The surface this nanobody covers is a patch of helix, strand and loop on a DUF7768 domain-containing protein from Eubacteriales. It mixes acidic side chains with aromatic and aliphatic ones. All structures and effects described here come from computation, and none has been measured by experiment.

Target: MKRVYICAPLSDNPNQDVIEAVRFGEYAMKECCAAPVVPHFHILMVNPKNDKETEQRKLANFSFLWMVDELWVFGDSWTDEMMEEISRAEMLKIPIKYHSDNKVKSILKKYGGILNEQCYK

Starting nanobody: QVQLQESGGGTVQPGGSLKLSCSAAPESFSSLKTMGWFRQAPGQEREFVAGILVSGGGTYYADSVKGRFTISRDNAMNAVYLQMNSVKAEDTAVYYCAADKNSITMKPLESYSYWGQGTQVTVSS

Predicted complex (target, then binder):
């Protein structure tokens, strides 16, 4: 099973960003038979107002990047942290797969309640 | 190999708008993965403005231009555009189009193998 790093916004609305990252992980698992690494969960382990803890979280996210087979980018508007992840993936020669805003909207609409059974069979 | 043609520079009043274009021959353009805009004011270092993934539309902006500038592409016209709105005196610079066939890292100058000759944008009252 291909391991994929979920590269998506994590910014001023971290709870919503984590929810959306879970939907991107569902897409990877259920439609693409991939094993998602969702680094967004690390935000739940730190105080986002604490700069030291925020930097430690970013380091933790990056430490998983070398362990994946691909980096999957979600959305057309890239944040600074997303650009850092993309830059590191290029340096590590990890393939990058891009998902446009239209694809993101489709994923978020679809995974409001319906499972795709392809990967479970 | 790849020749980038910039156009659209000129003089604009503060608060005004201007649209820059960067194009290449169809065969050259189809080989490009990433395009971007950089700018250089007199006595300053060349700085990143905006970048776009030509085939997919992913965009990234410098903080100084977020919300005012929009980068876009028209693959049928083999071109990338920079729509500059709400321009400020600080936006006065020579604007350079840049491109690369392989990298999608947009901010570093080193990511870009091909450069245009530049077009002057002047924001004057």
């Amino acid at each position: 099973m291909k391991r994929v790093y979920i590269c998506a916004p994590l910014s001023d609305n971290p709870n919503q960003d984590v929810i959306e990252a879970v939907r991107f992980g569902e897409y990877a698992m259920k439609e693409c038979c991939a094993a998602p690494v969702v680094p967004h969960f690390h935000i739940l382990m730190v105080n986002p107002k604490n700069d030291k803890e925020t930097e430690q979280r970013k380091l933790a996210n990056f430490s998983f990047l070398w362990m994946v087979d691909e980096l999957w980018v979600f959305g057309d508007s890239w944040t600074d942290e997303m650009m850092e992840e993309i830059s590191r993936a290029e340096m590590l020669k990890i393939p990058i797969k891009y998902h446009s805003d239209n694809k993101v909207k489709s994923i978020l609409k679809k995974y409001g309640g319906i499972l795709n059974e392809q990967c479970y069979k | 190999q790849v020749q980038l043609q910039e156009s659209g520079g000129g003089t604009v009043q503060p608060g005004g708008s201007l649209k820059l274009s960067c194009s290449a021959a169809p065969e050259s353009f189809s080989s490009l993965k990433t395009m971007g805009w950089f700018r250089q004011a007199p006595g300053q270092e060349r700085e990143f403005v905006a970048g776009i993934l030509v085939s997919g539309g992913g965009t990234y902006y410098a903080d100084s231009v977020k919300g005012r500038f929009t980068i876009s592409r028209d693959n049928a016209m083999n071109a990338v555009y920079l729509q500059m709105n709400s321009v400020k005196a600080e936006d006065t610079a020579v604007y350079y189009c840049a491109a690369d066939k392989n990298s999608i890292t947009m901010k570093p100058l080193e990511s870009y193998s091909y450069w245009g000759q530049g077009t002057q944008v002047t924001v004057s009252s």

Residues are numbered sequentially along each chain, without an antibody numbering scheme. The binder's CDR2 lies along the target loop holding Asp76 and Trp78 and reaches the strand residue Tyr98. Its CDR3 meets the helix carrying Met83, Ile86, Ser87 and Glu90. Each variant makes one edit to the reference, the best design so far, which is initially the starting nanobody.

## Variant 1: p.Gly56Val

The binder's Gly56, in CDR2, only grazes the target's Asp76. Giving it a small branched side chain with p.Gly56Val is likely a wash for predicted binding, and the reference stays.

Val56 rests against the target's Tyr98, and the binder's Ile104 gains contact with Glu90. However, Ile104 leaves the target's Ile96, and hydrogen bonds to Glu90 from the binder's Ser103 and Thr105 backbone disappear. The gains and losses seem to cancel.

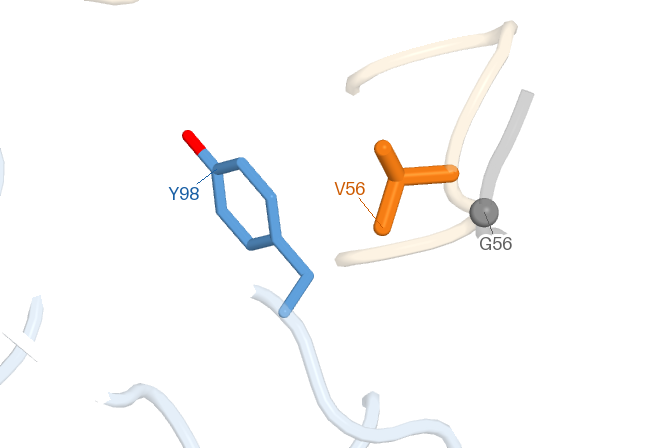
The p.Gly56Val edit near Tyr98, with the old residue in gray, the new one in orange and the target in blue. Throughout, dashed lines are the polar contacts of just the one model drawn; the text follows the consensus of the predictions, so the two can differ.

## Variant 2: p.Gly56Tyr

The same glycine beside the target's Asp76 now becomes a large aromatic residue. Should p.Gly56Tyr be adopted, the target is predicted to be held far more weakly, so the edit is dropped.

No reliable binding arrangement emerges. A site that accommodates valine may lack room for a ring.

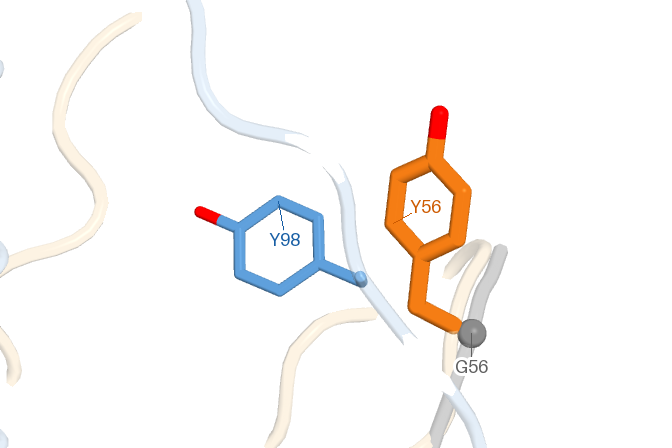
The p.Gly56Tyr edit near the target's Tyr98.

## Variant 3: p.Gly58Ile

The binder's Gly58, also in CDR2, brushes the target's Asp76 and Trp78. For predicted binding, p.Gly58Ile is strongly detrimental and is set aside.

The complex cannot be modelled with confidence. Next door, the binder's Thr59 forms backbone-to-backbone hydrogen bonds with those same target residues. Such pairing needs the chains close together, and a side chain at 58 could push them apart.

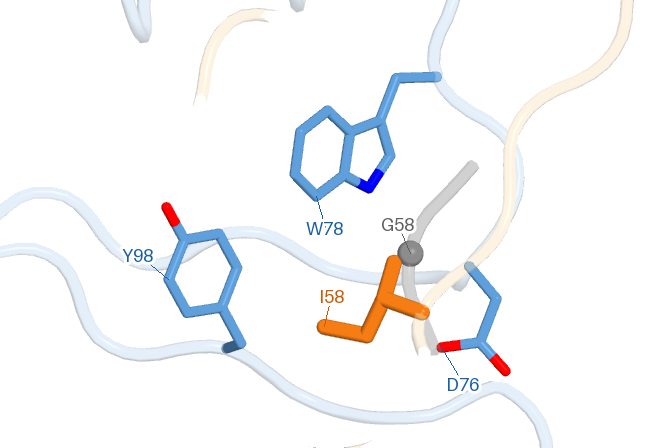
The p.Gly58Ile edit with the target's Asp76, Trp78 and Tyr98.

## Variant 4: p.Gly58Leu

Leucine branches farther from the backbone than isoleucine, offering a different shape where Gly58 skims the target's Asp76 and Trp78. In the model, p.Gly58Leu is likely a major setback, and glycine stays.

Again the binder finds no convincing placement. Moving the branch does not help, which suggests a problem with bulk itself.

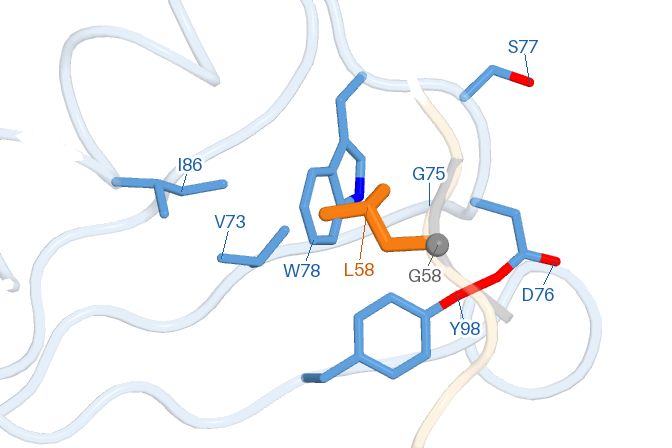
The p.Gly58Leu variant laid onto the reference pose, among target residues including Asp76, Trp78 and Tyr98.

## Variant 5: p.Asn102Gly

In CDR3, the binder's Asn102 makes only glancing contact with the target's Glu90. Should p.Asn102Gly remove that side chain, the expected hold on the target is much weaker. Asparagine is retained.

The binding arrangement becomes uncertain, which so slight a contact does not explain. Glycine may loosen the loop that presents the binder's next few residues to the helix.

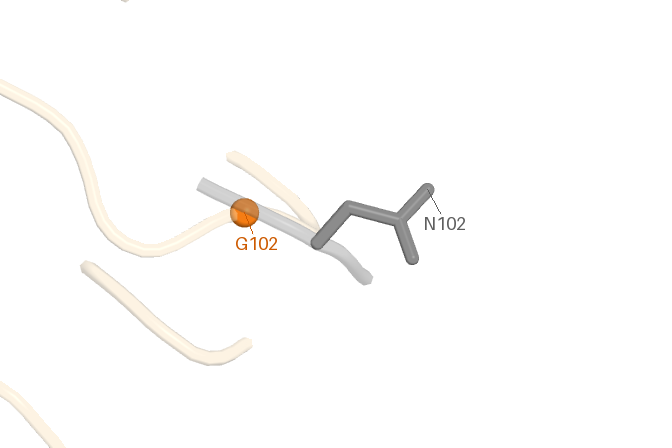
The p.Asn102Gly edit, with no target residue close enough to be drawn.

## Variant 6: p.Ser103Met

The binder's Ser103 donates a hydrogen bond to the target's Glu90. Swapping in a longer, nonpolar side chain with p.Ser103Met is computed to be very detrimental to binding, and serine stays.

No dependable pose results. Methionine cannot supply the hydroxyl's bond, but variant 1 lost that bond with little net effect, so added bulk beside the carboxylate probably matters too.

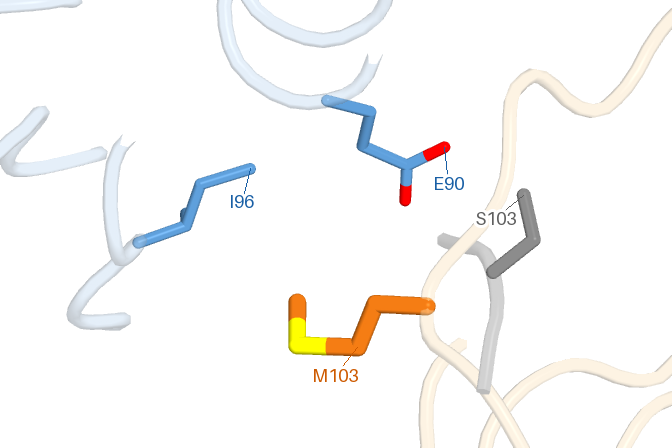
The p.Ser103Met variant laid onto the reference pose, near the target's Glu90 and Ile96.

## Variant 7: p.Gly56Asp

Back in CDR2, a carboxylate replaces the glycine that lightly touches the target's Asp76. The prediction makes p.Gly56Asp a likely severe setback, leaving the reference unchanged.

The model cannot settle on a bound arrangement. Aspartate is close to valine in size, so charge is the more plausible cause: it could repel Asp76 or be costly to bury near the target's Tyr98.

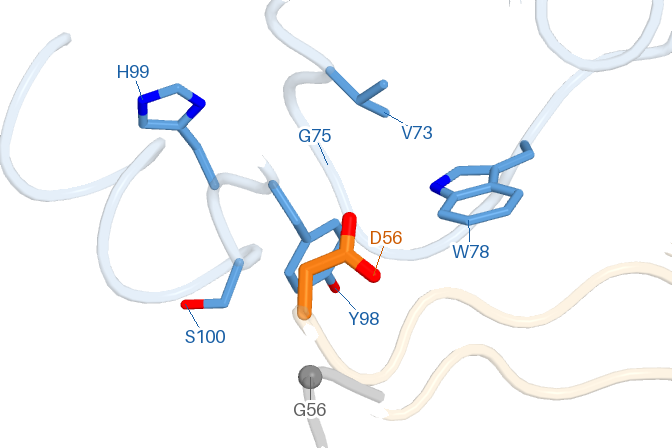
The p.Gly56Asp variant laid onto the reference pose, near target residues including Trp78, Tyr98 and Ser100.

## Variant 8: p.Gly58Tyr

This edit puts a flat ring where the binder's Gly58 just meets the target's Asp76 and Trp78. With p.Gly58Tyr, the target is expected to be held far less tightly, and the edit is discarded.

No trustworthy complex forms in the model. Isoleucine, leucine and tyrosine all fare alike, suggesting that this position needs glycine's small size or its backbone freedom.

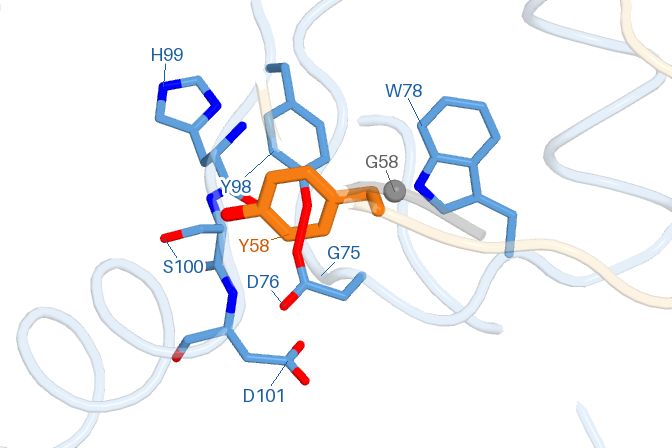
The p.Gly58Tyr variant laid onto the reference pose, among target residues including Asp76, Trp78 and Tyr98.

## Variant 9: p.Tyr60Trp

The binder's Tyr60, in CDR2, lies against the target's Asp80 and Met83 and hydrogen-bonds to Asp80. For modelled binding, p.Tyr60Trp is highly detrimental, so tyrosine remains.

The binder's position is no longer well defined. Tryptophan is still aromatic, but it is wider and carries its hydrogen bond donor elsewhere, so it probably cannot reproduce tyrosine's fit.

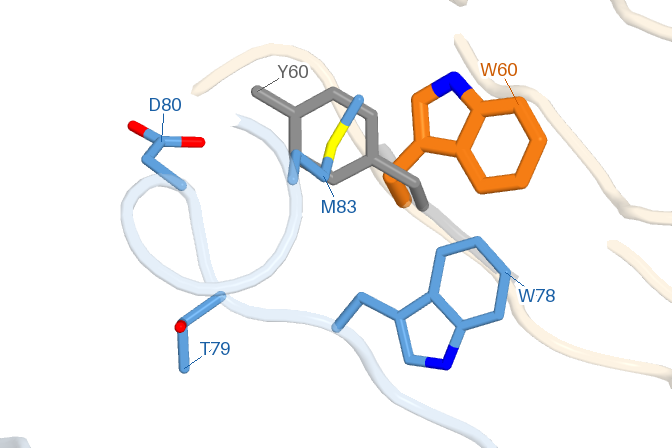
The p.Tyr60Trp edit beside the target's Trp78, Thr79, Asp80 and Met83.

## Variant 10: p.Tyr60Ser

Serine keeps a hydroxyl but removes the ring that Tyr60 sets against the target's Asp80 and Met83. On the computed evidence, p.Tyr60Ser is likely a large step backward and is not kept.

This variant also lacks a credible pose. Serine is presumably too short to reach Asp80 or cover Met83. Together with the tryptophan result, this suggests that both ring shape and hydroxyl placement count.

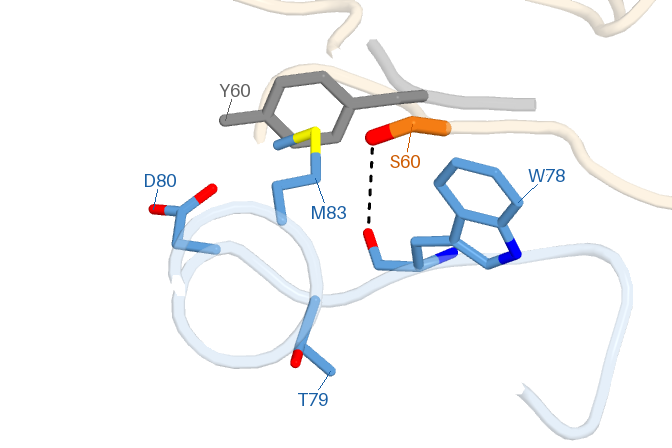
The p.Tyr60Ser edit beside the target's Trp78, Thr79, Asp80 and Met83.

## Variant 11: p.Gly57His

The binder's Gly57 sits between the glycines already tested and has only marginal contact with the target's Asp76. Should p.Gly57His be adopted, the target is predicted to be held more tightly. This variant becomes the reference.

His57 settles against the target's Asp76 and Ser100. This position apparently has room for a ring, and a polar one can cover these polar residues while remaining compatible with water.

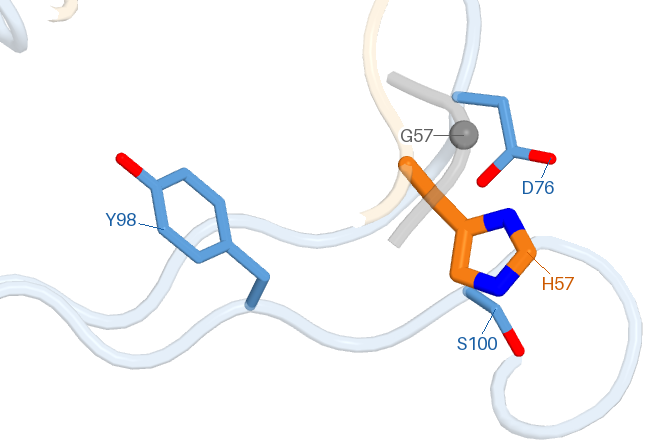
The p.Gly57His edit with the target's Asp76, Tyr98 and Ser100.

## Variant 12: p.Ile104Val

In CDR3, the binder's Ile104 nestles against the target's Ile86 and Ile96, while its backbone hydrogen-bonds to Glu90. For predicted binding, trimming one carbon with p.Ile104Val is strongly beneficial. The new reference carries both His57 and Val104.

Val104 keeps the Ile86 contact and the backbone bond but no longer reaches Ile96. Losing a contact does not explain so large a gain. Perhaps the shorter side chain lets the loop seat more comfortably.

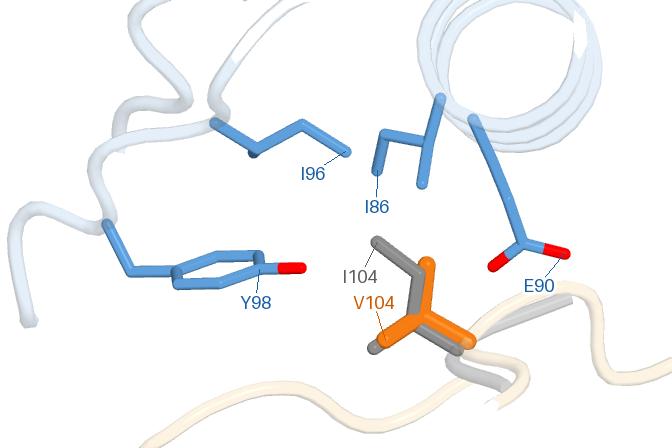
The p.Ile104Val edit among the target's Ile86, Glu90, Ile96 and Tyr98.

## Variant 13: p.His57Phe

The binder's His57 lies against the target's Asp76 and Ser100. Exchanging its ring for a nonpolar one with p.His57Phe is likely a setback for predicted binding, and histidine stays.

Phe57 touches the same residues, so the difference presumably lies in chemistry. Histidine's ring nitrogens suit a carboxylate and a hydroxyl better than a hydrocarbon ring does, although no specific hydrogen bond is modelled.

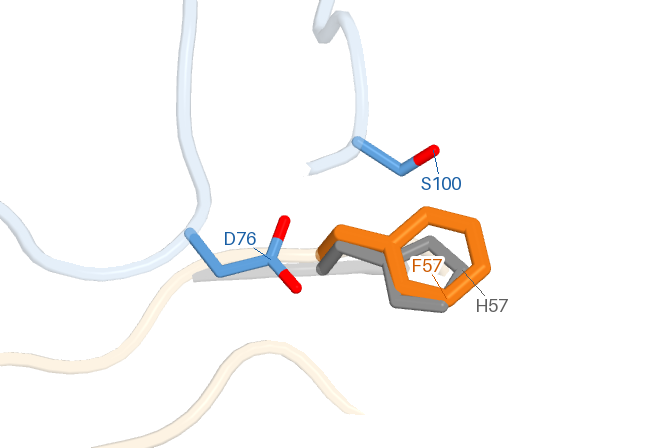
The p.His57Phe edit beside the target's Asp76 and Ser100.

## Variant 14: p.Leu53Ile

The binder's Leu53, in CDR2, leans on the aromatic rings of the target's Trp78 and Tyr98. Should p.Leu53Ile be adopted, the computed grip on the target weakens, so leucine is kept.

Ile53 still meets Trp78 but loses Tyr98. The side chains are equal in size, so leucine's more distant branch is probably what lets it span both rings.

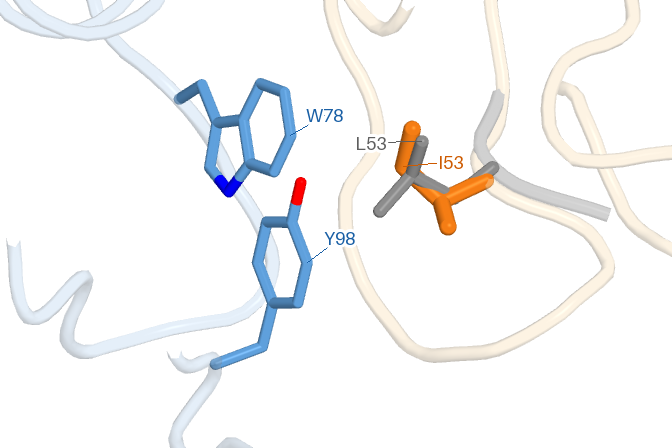
The p.Leu53Ile edit beside the target's Trp78 and Tyr98.

## Variant 15: p.Val104Gly

The binder's Val104 contacts the target's Ile86 and bonds to Glu90 through its backbone. For binding, removing the side chain with p.Val104Gly is predicted to be severely detrimental. Valine remains.

The model yields no reliable placement. Glycine could in principle keep the backbone bond, but it offers Ile86 little to rest against and makes the loop more flexible. This site seems to have an optimal size, near that of valine.

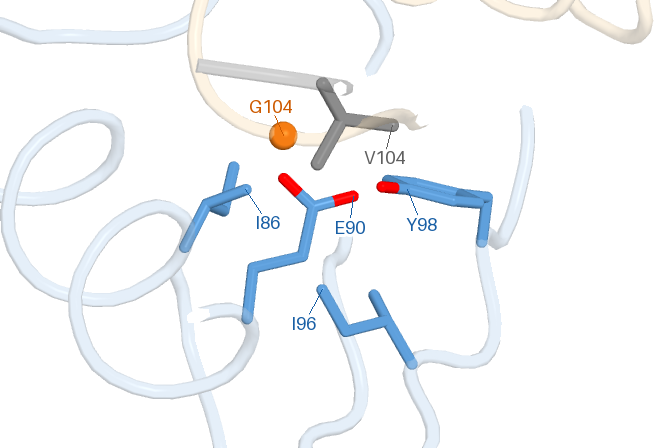
The p.Val104Gly edit among the target's Ile86, Glu90, Ile96 and Tyr98.

## Variant 16: p.Leu53Glu

A charged side chain now takes the place where the binder's Leu53 spans the target's Trp78 and Tyr98. By prediction, p.Leu53Glu is likely a heavy setback and is not carried forward.

The bound arrangement cannot be established. Burying a carboxylate against aromatic rings would strip away its water with little compensation, a plausible reason why it fares worse than isoleucine.

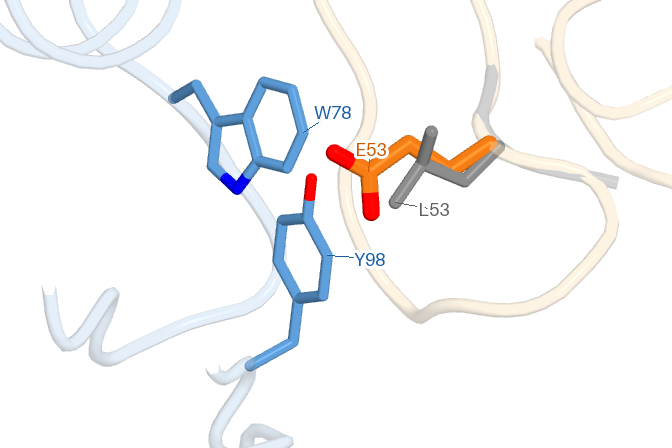
The p.Leu53Glu variant laid onto the reference pose, beside the target's Trp78 and Tyr98.

## Variant 17: p.Thr59Arg

The binder's Thr59 pairs its backbone with those of the target's Asp76 and Trp78, and its hydroxyl also bonds to the Asp76 backbone. With p.Thr59Arg, the target is expected to be held about equally tightly, and the reference stands.

Arg59 preserves the backbone pairing, though the hydroxyl's bond is gone and the binder's His57 loses touch with the target's Ser100. Arginine forms no salt bridge despite the acidic surroundings. This position appears to work mainly through its backbone.

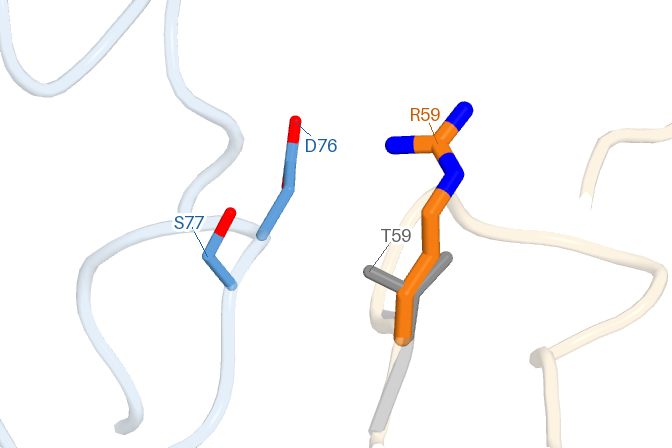
The p.Thr59Arg edit beside the target's Asp76 and Ser77.

## What this target wants

The best design overall is variant 12, which combines p.Gly57His and p.Ile104Val. Its predicted binding is far better than that of the starting nanobody, and its interface is modelled with confidence.

Final nanobody: QVQLQESGGGTVQPGGSLKLSCSAAPESFSSLKTMGWFRQAPGQEREFVAGILVSGHGTYYADSVKGRFTISRDNAMNAVYLQMNSVKAEDTAVYYCAADKNSVTMKPLESYSYWGQGTQVTVSS

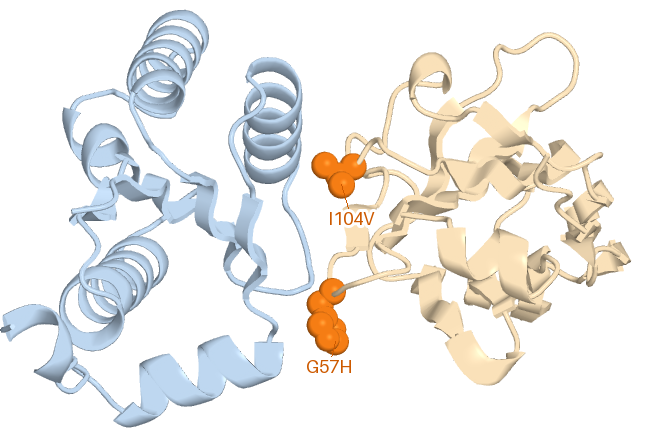
The whole final complex, with the target in pale blue, the binder in pale orange and the side chains that differ from the start as orange spheres.

In the binder's CDR2, the predictions favor leucine at 53 to span the target's Trp78 and Tyr98, and histidine at 57 against Asp76 and Ser100. They favor glycine at 58, beside a residue 59 whose backbone pairs with the target loop and whose side chain can be threonine or arginine. Position 60 is best served by tyrosine, which in the final model bonds to the target's Asp80 and also touches Trp78, Thr79 and Met83.

In CDR3, they favor keeping Asn102, a small hydrogen bond donor at 103 facing the target's Glu90, and a compact hydrophobic valine at 104 against Ile86. The binder's Thr105 also bonds to Glu90, and its Met106 covers the target's Trp78 and Met83. Neither was varied, nor was the framework's Asp63, which sits near the like charge of the target's Asp80.

The predictions argue against acidic side chains at binder positions 53 and 56, bulk at 58 or 103, tyrosine at 56, and glycine at 102 or 104. Throughout, they favor a close match of size and polarity over simply adding contact.